# Side-chain preferences at the surface of a bacterial LAGLIDADG protein

The target is a bacterial protein containing a LAGLIDADG homing endonuclease domain, a fold known for recognising DNA. The binding site spans several strands, their neighbouring loops and the start of a helix. The binder is a helical miniprotein of 87 residues.

Target sequence: MGKRGPKPKGAVKIRWSANFAYAIGLLATDGCLSKDGRHVDFTSKELEQLRNFKQCLELNVKIASKRSGRGDRWQFRIQFGDVLLYRFLLNIGFMPAKSKVIGALDIPPRYLFDFLRGHFDGDGSFHSYWDPRWKSSFMFYTTFVSASKTHIDWLRTMISDSLGIRGHITKSRNASVYQLKYAKADSLKLLRKLYYNNRVVCLSRKRVKVERALAAVGEKL

Starting binder: MTDKELLKKLLRSLTPEQKAAFMKYAKEIKKNGGEDDGWPLIHGMSEAAKENNPELAGRDFTNEDLDKLQKELDKLSLEEIEEILKQ

Folding the sequences together gives this model.
Amino acid sequence: MGKRGPKPKGAVKIRWSANFAYAIGLLATDGCLSKDGRHVDFTSKELEQLRNFKQCLELNVKIASKRSGRGDRWQFRIQFGDVLLYRFLLNIGFMPAKSKVIGALDIPPRYLFDFLRGHFDGDGSFHSYWDPRWKSSFMFYTTFVSASKTHIDWLRTMISDSLGIRGHITKSRNASVYQLKYAKADSLKLLRKLYYNNRVVCLSRKRVKVERALAAVGEKL
Amino acid sequence: MTDKELLKKLLRSLTPEQKAAFMKYAKEIKKNGGEDDGWPLIHGMSEAAKENNPELAGRDFTNEDLDKLQKELDKLSLEEIEEILKQ
């Protein structure tokens, strides 16, 4: 870097860790890179997600409130300028504007499940139910979501390489997204990796939902 | 055993009420030309069959197992499914 020009401004220490990877997962789902080469935007309707995002990046910026596009719901938002983080995000595979074409991201293998936990907390879902068709079957599924086929295929490949489980990808005629779904047995294996100890940063609502469903079948994380 | 033989065993392990439910939803899935994802139907049916048949106790159905079962079910006509369910 030297004395050849002004140093880029950075608000975030760029260093791989479990928490940093979790924040990258949140950005992959709910983040936006401005076309100006420096601003990063993160939104969620869950305040805990913004607090987790700040914690994981050690970011000291204000959380703002804004109305949704319909004007009847509040969202929480963080926007900040950080040229070094912006360039880092581009280098690992992020891009400005829409994420419909985002592909693979350069995530260190040892932090894969921290990244996936952030991705799951951002846009993923856990769904459980007693199947009314059979009256006795308790079902659950773990799902990742992306508007990008290349990205969802990459997620499936990374999880398969790491855990030896195969995801089921669906797309409906009316859906703008692809779903990567894991059924009961494979879902349990995946969830134990996402929540590998009690101290991981996560969205509490989803963890509690998972724990309740597993308890219903005599399982725990 | 083959994936086809496993599918038949699962279908034959359903109770009469469960067989009727399976037939109803299989008709809906085939009518919609695959727009409705039949994969959760196969999963739920397989778990119900497991509860009814001691020979299936302890068997896990992975995503891969379910994909293979779905492929076998997709090869069958509604008439062939109904015939299997009568046995």

All structures and changes in binding described here are computed, and none has been confirmed by measurement. Each candidate adds one mutation to the best design so far and is compared with it.

## The strand face and its border

The first candidate carries Asn63→Asp in the binder's fourth helix. Asn63 hydrogen-bonds to the backbone of target Arg166, Lys181 and Ala183, lies against Arg166 and Asp186, and bonds to Asp186 through its own backbone. When the mutation is applied, contact with the target should weaken, and Asn63 stays. No reliable binding arrangement emerges. Aspartate keeps the shape of asparagine but cannot donate side-chain hydrogen bonds, and its charge probably sits poorly near Asp186.

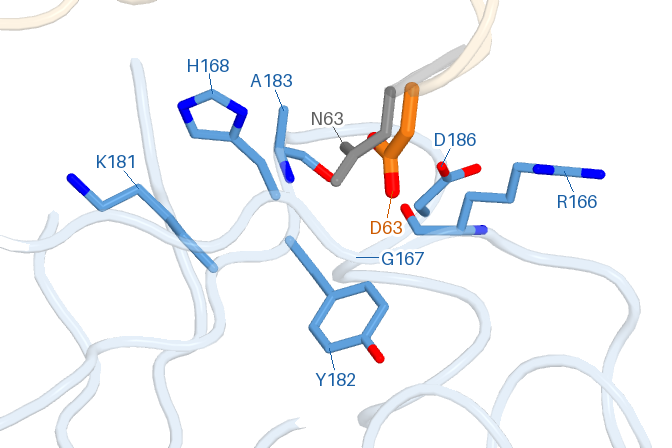
Asn63→Asp overlaid on the earlier pose near target Arg166, Lys181, Ala183 and Asp186, with the old side chain gray, the new one orange and target residues blue. These views use one predicted model apiece and draw its polar contacts as dashes; the text counts only contacts that most of the models share.

Binder Trp39, in the third helix, rests on target Tyr141, His168, Lys181 and Ala183. The Trp39→Phe variant is assessed next, and its predicted binding is on par with that of the best design so far, so it is not adopted. Phenylalanine keeps all these contacts except Lys181, while binder Asn63 gains one with Tyr182. A single aromatic ring appears sufficient.

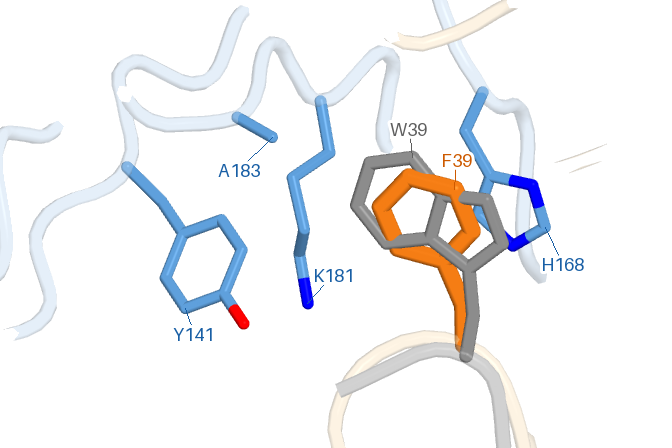
Trp39→Phe with target Tyr141, His168, Lys181 and Ala183.

One turn along, His43→Tyr replaces a binder residue that lies against target Met139, Tyr141 and Ala183 and hydrogen-bonds to Tyr141. The predicted verdict is an impaired binder, and histidine is retained. The model cannot place the variant with confidence. Tyrosine is longer and lacks ring nitrogens, so it may be unable to fit and bond as histidine does.

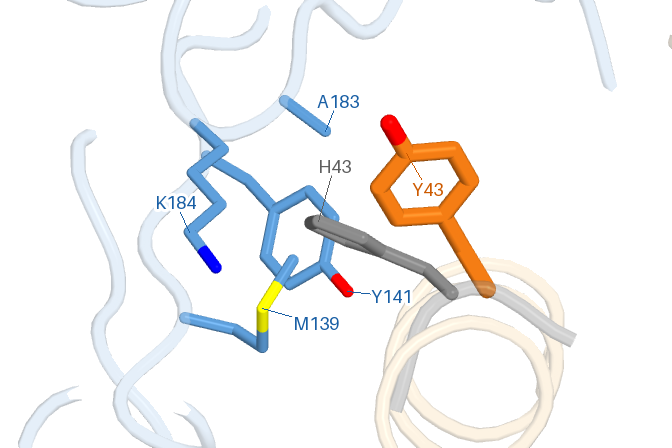
His43→Tyr with target Met139, Tyr141, Ala183 and Lys184.

Glu64→Asp shortens a side chain in the binder's fourth helix that only grazes target Arg166. The computed result is neutral, and the mutation is left behind. Aspartate forms a salt bridge with Arg166, but a charge pair at the rim may gain little, since water already stabilises both partners.

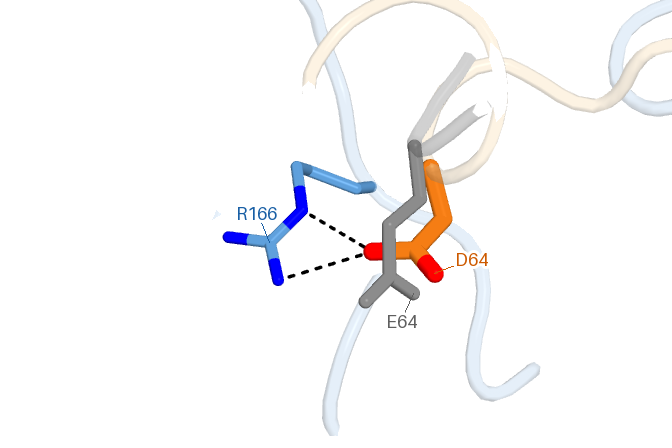
Glu64→Asp with target Arg166.

In the same helix, binder Asp67 makes marginal contact with target His168. Following Asp67→His, the binder is expected to bind much less tightly, and the candidate is discarded. It has no dependable docked structure. The faint original contact does not explain so large a loss, though a negative charge may matter near target Arg166.

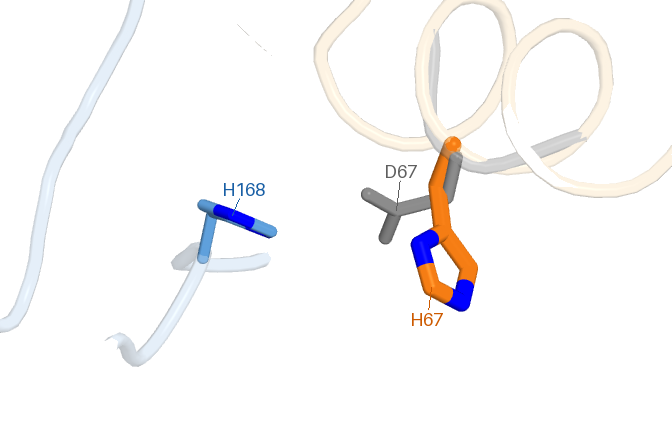
Asp67→His overlaid on the earlier pose beside target His168.

His43→Glu returns to the binder histidine that meets target Met139, Tyr141 and Ala183. With this mutation, binding should weaken greatly, so His43 remains. The position of the variant on the target is uncertain. Glutamate would bring a charge into largely nonpolar surroundings. Together with the tyrosine result, this suggests a need for a compact ring capable of hydrogen bonding.

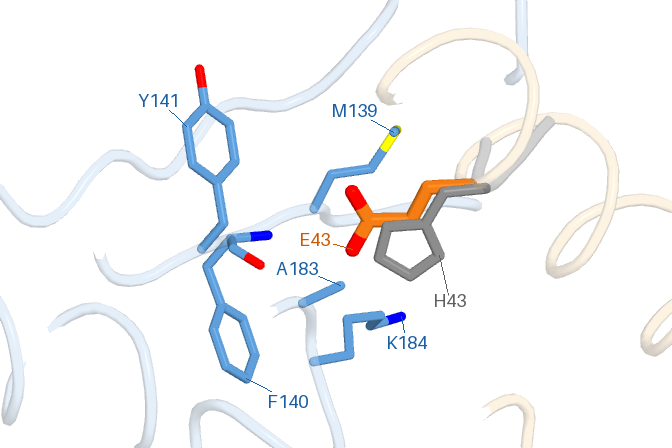
His43→Glu with target Met139, Tyr141, Ala183 and Lys184.

## The loop around target Trp134 and the adjoining strands

Binder Glu51, in the third helix, touches and hydrogen-bonds to target Ser136. For Glu51→Val, computed binding matches that of the best design so far, which stays in place. Valine hardly reaches Ser136, while new interactions appear between the binder's Gly44 backbone and target Ser137, and between binder Asp67 and target Arg166. The original bond seems dispensable, or else is offset by these gains.

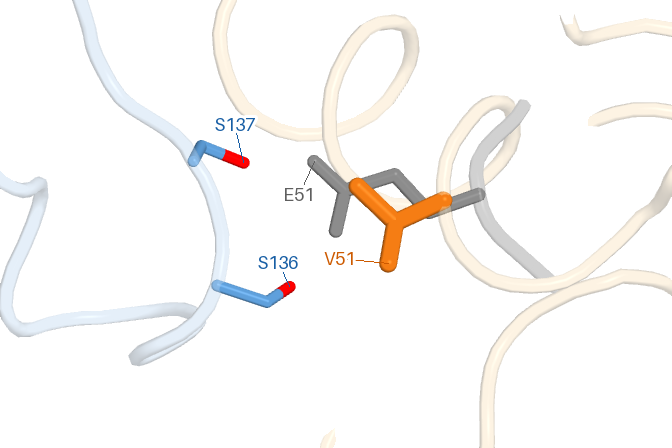
Glu51→Val with target Ser136 and Ser137.

Ala48→Leu enlarges a binder residue that sits against target Trp134 and hydrogen-bonds through its backbone to Ser137. The prediction is an equivalent binder, and alanine is kept. Leucine contacts Trp130, Trp134 and Ser137, and the binder shifts. Its Tyr25 reaches target Trp130, and its Glu17 pairs with Arg133 but also approaches the like-charged Asp131. The extra bulk seems to be absorbed by repositioning, with no net benefit.

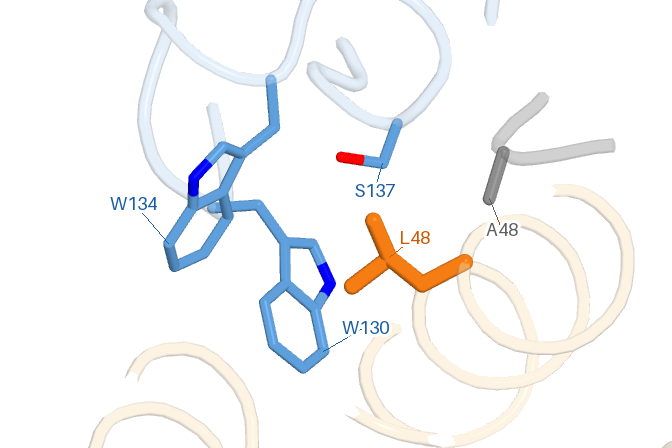
Ala48→Leu with target Trp130, Trp134 and Ser137.

Near the start of the third helix, binder Asp37 hydrogen-bonds to target His168 and touches Thr170. Asp37→Phe is evaluated as a predicted loss and is dropped. No convincing complex is obtained. Phenylalanine cannot make the hydrogen bond, and its ring is probably ill suited to this polar patch.

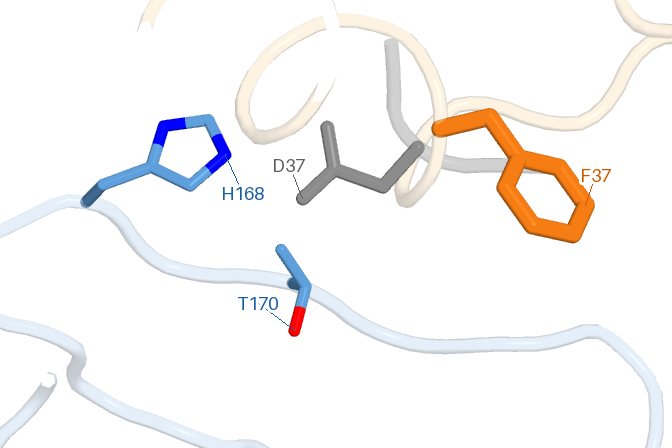
Asp37→Phe overlaid on the earlier pose near target His168 and Thr170.

Binder Tyr25, in the second helix, leans on target Arg133. After Tyr25→Ile, the binder is expected to hold the target less tightly, so tyrosine stays. The variant's placement is unreliable. An aromatic face can lie along an arginine side chain, an arrangement the shorter, branched isoleucine is unlikely to reproduce.

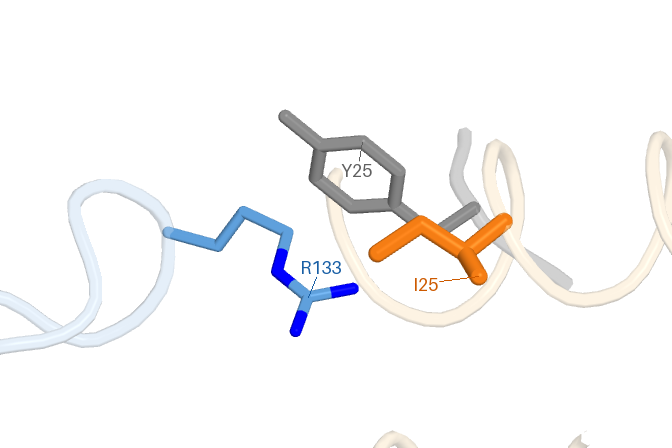
Tyr25→Ile with target Arg133.

Trp39→Asp removes the binder ring that covers target Tyr141, His168, Lys181 and Ala183. Once it is applied, contact with the target should weaken sharply, and the mutation is rejected. The model finds no trustworthy binding mode. Since phenylalanine is tolerated here, the likely problem is the exchange of a broad nonpolar surface for a small charged group.

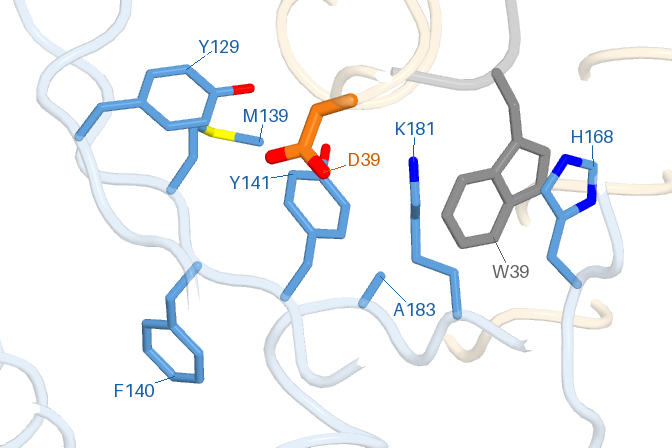
Trp39→Asp overlaid on the earlier pose near target Tyr141, His168, Lys181 and Ala183.

Asn63→Tyr revisits the binder residue bonded to the backbone of target Arg166, Lys181 and Ala183. The variant's predicted binding is far weaker than that of the best design so far, and it is set aside. Its docking is unresolved. A large ring probably cannot occupy the space in which the small amide makes its bonds.

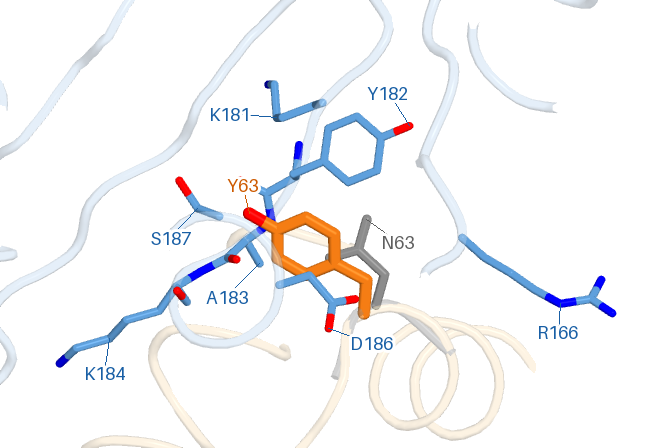
Asn63→Tyr overlaid on the earlier pose near target Arg166, Lys181, Ala183 and Asp186.

Met45→Arg alters a third-helix residue that, along with binder Gln18, Phe22, Leu41 and Ala48, surrounds target Trp134. The computed verdict is a severely impaired binder, and methionine is retained. No well-defined complex results. A charged group plausibly disrupts the mostly hydrophobic cradle around the tryptophan.

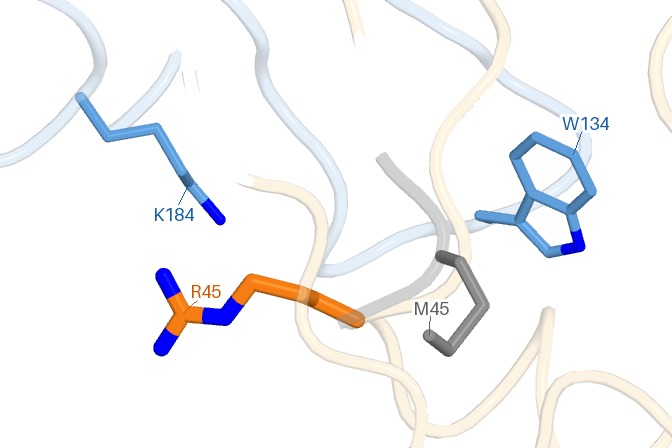
Met45→Arg with target Trp134 and Lys184.

Pro40→Glu changes a third-helix residue whose only interaction is a backbone hydrogen bond to target Arg133. The prediction is a large gain, and this candidate becomes the best design so far. Glu40 hydrogen-bonds to target Tyr129, lies against Tyr141 and forms a salt bridge with Lys181, while binder Asp36 now touches Thr170. The longer, acidic side chain apparently engages partners that proline cannot, and removing proline may also steady the helix.

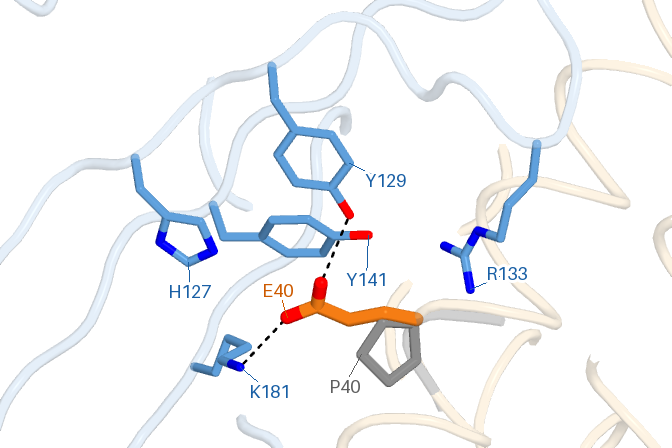
Pro40→Glu with target Tyr129, Arg133, Tyr141 and Lys181.

## The binder's first helix, its loops and the interface margins

Binder Leu10, in the first helix, has no consistent contact with the target. Following Leu10→Ala, made on the Glu40 design, binding is expected to be less tight, so leucine stays. Alanine is likewise out of contact. Elsewhere, binder Asp37 and Glu40 gain hydrogen bonds to target His168 and His127 respectively, while binder Asp36, Glu47 and Asp60 lose their contacts with Thr170, Met139 and Ala185. The effect is presumably indirect, perhaps through looser packing within the binder.

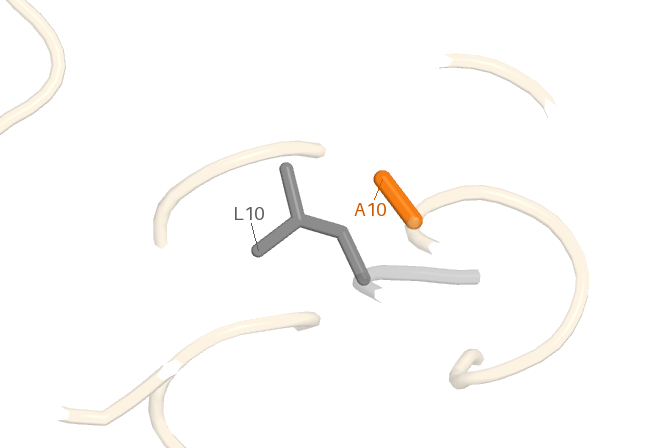
Leu10→Ala, with no target residue close enough to be drawn.

Binder Gly34, in the loop before the third helix, also lacks consistent target contact. When Gly34→His is applied, binding should strengthen, and the mutation joins Glu40 in the best design so far. His34 hydrogen-bonds to the backbone of target Lys171 and rests against Arg173, and binder Asn63 regains contact with Asp186. The added side chain probably helps by extending the interface along this edge.

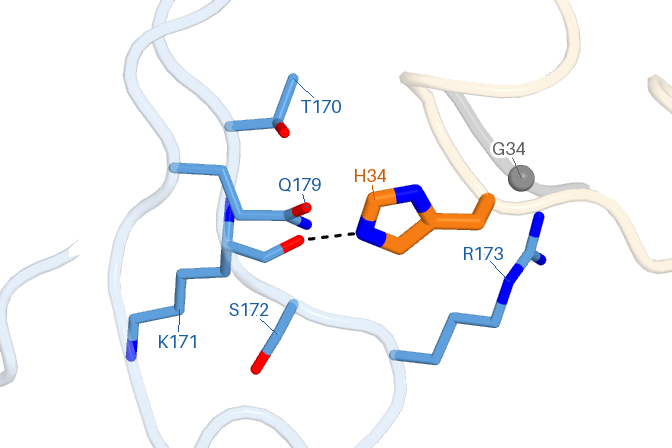
Gly34→His with target Thr170, Lys171, Ser172 and Arg173.

Asn63→Met is tested on this background, where binder Asn63 keeps its bonds to the target backbone and touches Arg166, Tyr182 and Asp186. Predicted binding is much weaker than that of the best design so far, and asparagine is kept. The variant cannot be positioned reliably. Methionine, like aspartate and tyrosine, lacks the amide that both donates and accepts hydrogen bonds, which is the likely common cause.

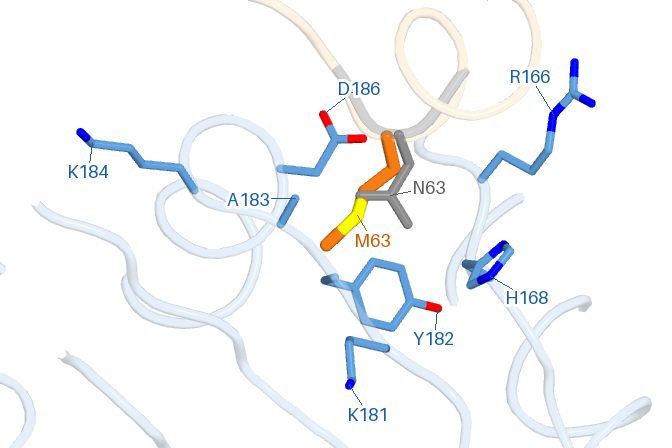
Asn63→Met overlaid on the earlier pose near target Arg166, Lys181, Ala183 and Asp186.

Thr62→Asp affects the adjacent binder loop residue, which just brushes target Asp186. The predicted verdict is a greatly impaired binder, and the mutation is not carried forward. Asp62 lies close to Asp186, and the binder loses both the Ala48 backbone bond to Ser137 and the Asp60 contact with Ala185. Repulsion between the two carboxylates is the probable reason.

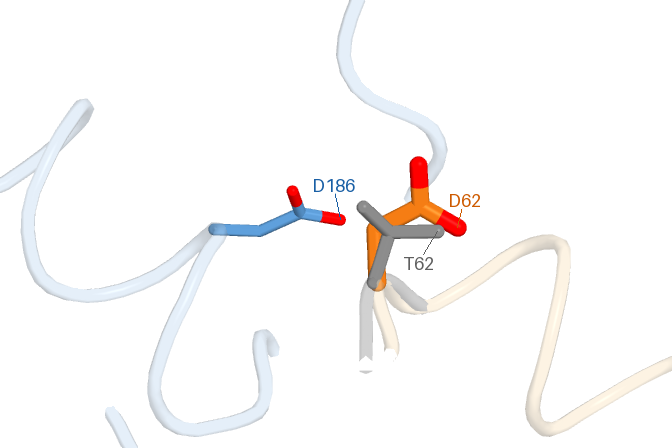
Thr62→Asp with target Asp186.

## What the target asks of a binder

The best design overall is Gly34→His/Pro40→Glu. It is predicted to bind far better than the starting design, and its interface is modelled with confidence.

Final binder: MTDKELLKKLLRSLTPEQKAAFMKYAKEIKKNGHEDDGWELIHGMSEAAKENNPELAGRDFTNEDLDKLQKELDKLSLEEIEEILKQ

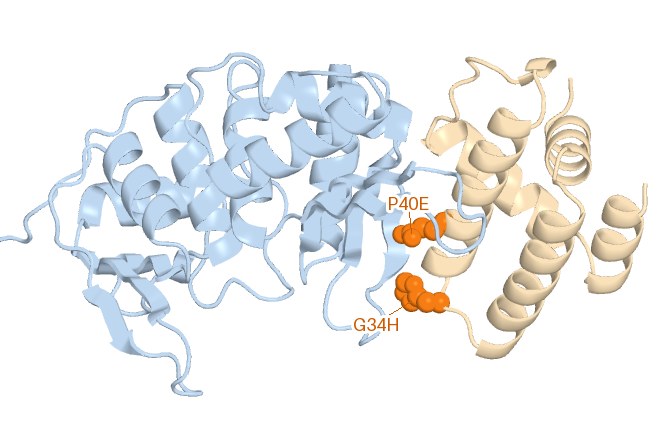
The final complex, with the target pale blue, the binder pale orange and the side chains that differ from the start as orange spheres.

The predictions favor a third helix that offers an aromatic ring at binder position 39, either tryptophan or phenylalanine, and histidine at 43, both against target Tyr141 and Ala183. Glutamate at 40 adds a pairing with target Lys181, and histidine at 34 extends the interface to Lys171 and Arg173. Around the target's loop, the models prefer nonpolar Met45 against Trp134 and aromatic Tyr25 against Arg133. In the fourth helix, they favor asparagine at 63, whose amide bonds to the target backbone.

Aspartate is preferred at binder positions 37 and 67, which in the final model form salt bridges with target Arg173 and Arg166 respectively. Positions 48, 51 and 64 tolerate the substitutions tried, without predicted benefit. The models argue against aspartate at 39, glutamate or tyrosine at 43, arginine at 45, an acid at 62 or 63 beside target Asp186, and trimming Leu10, even though it lies away from the interface.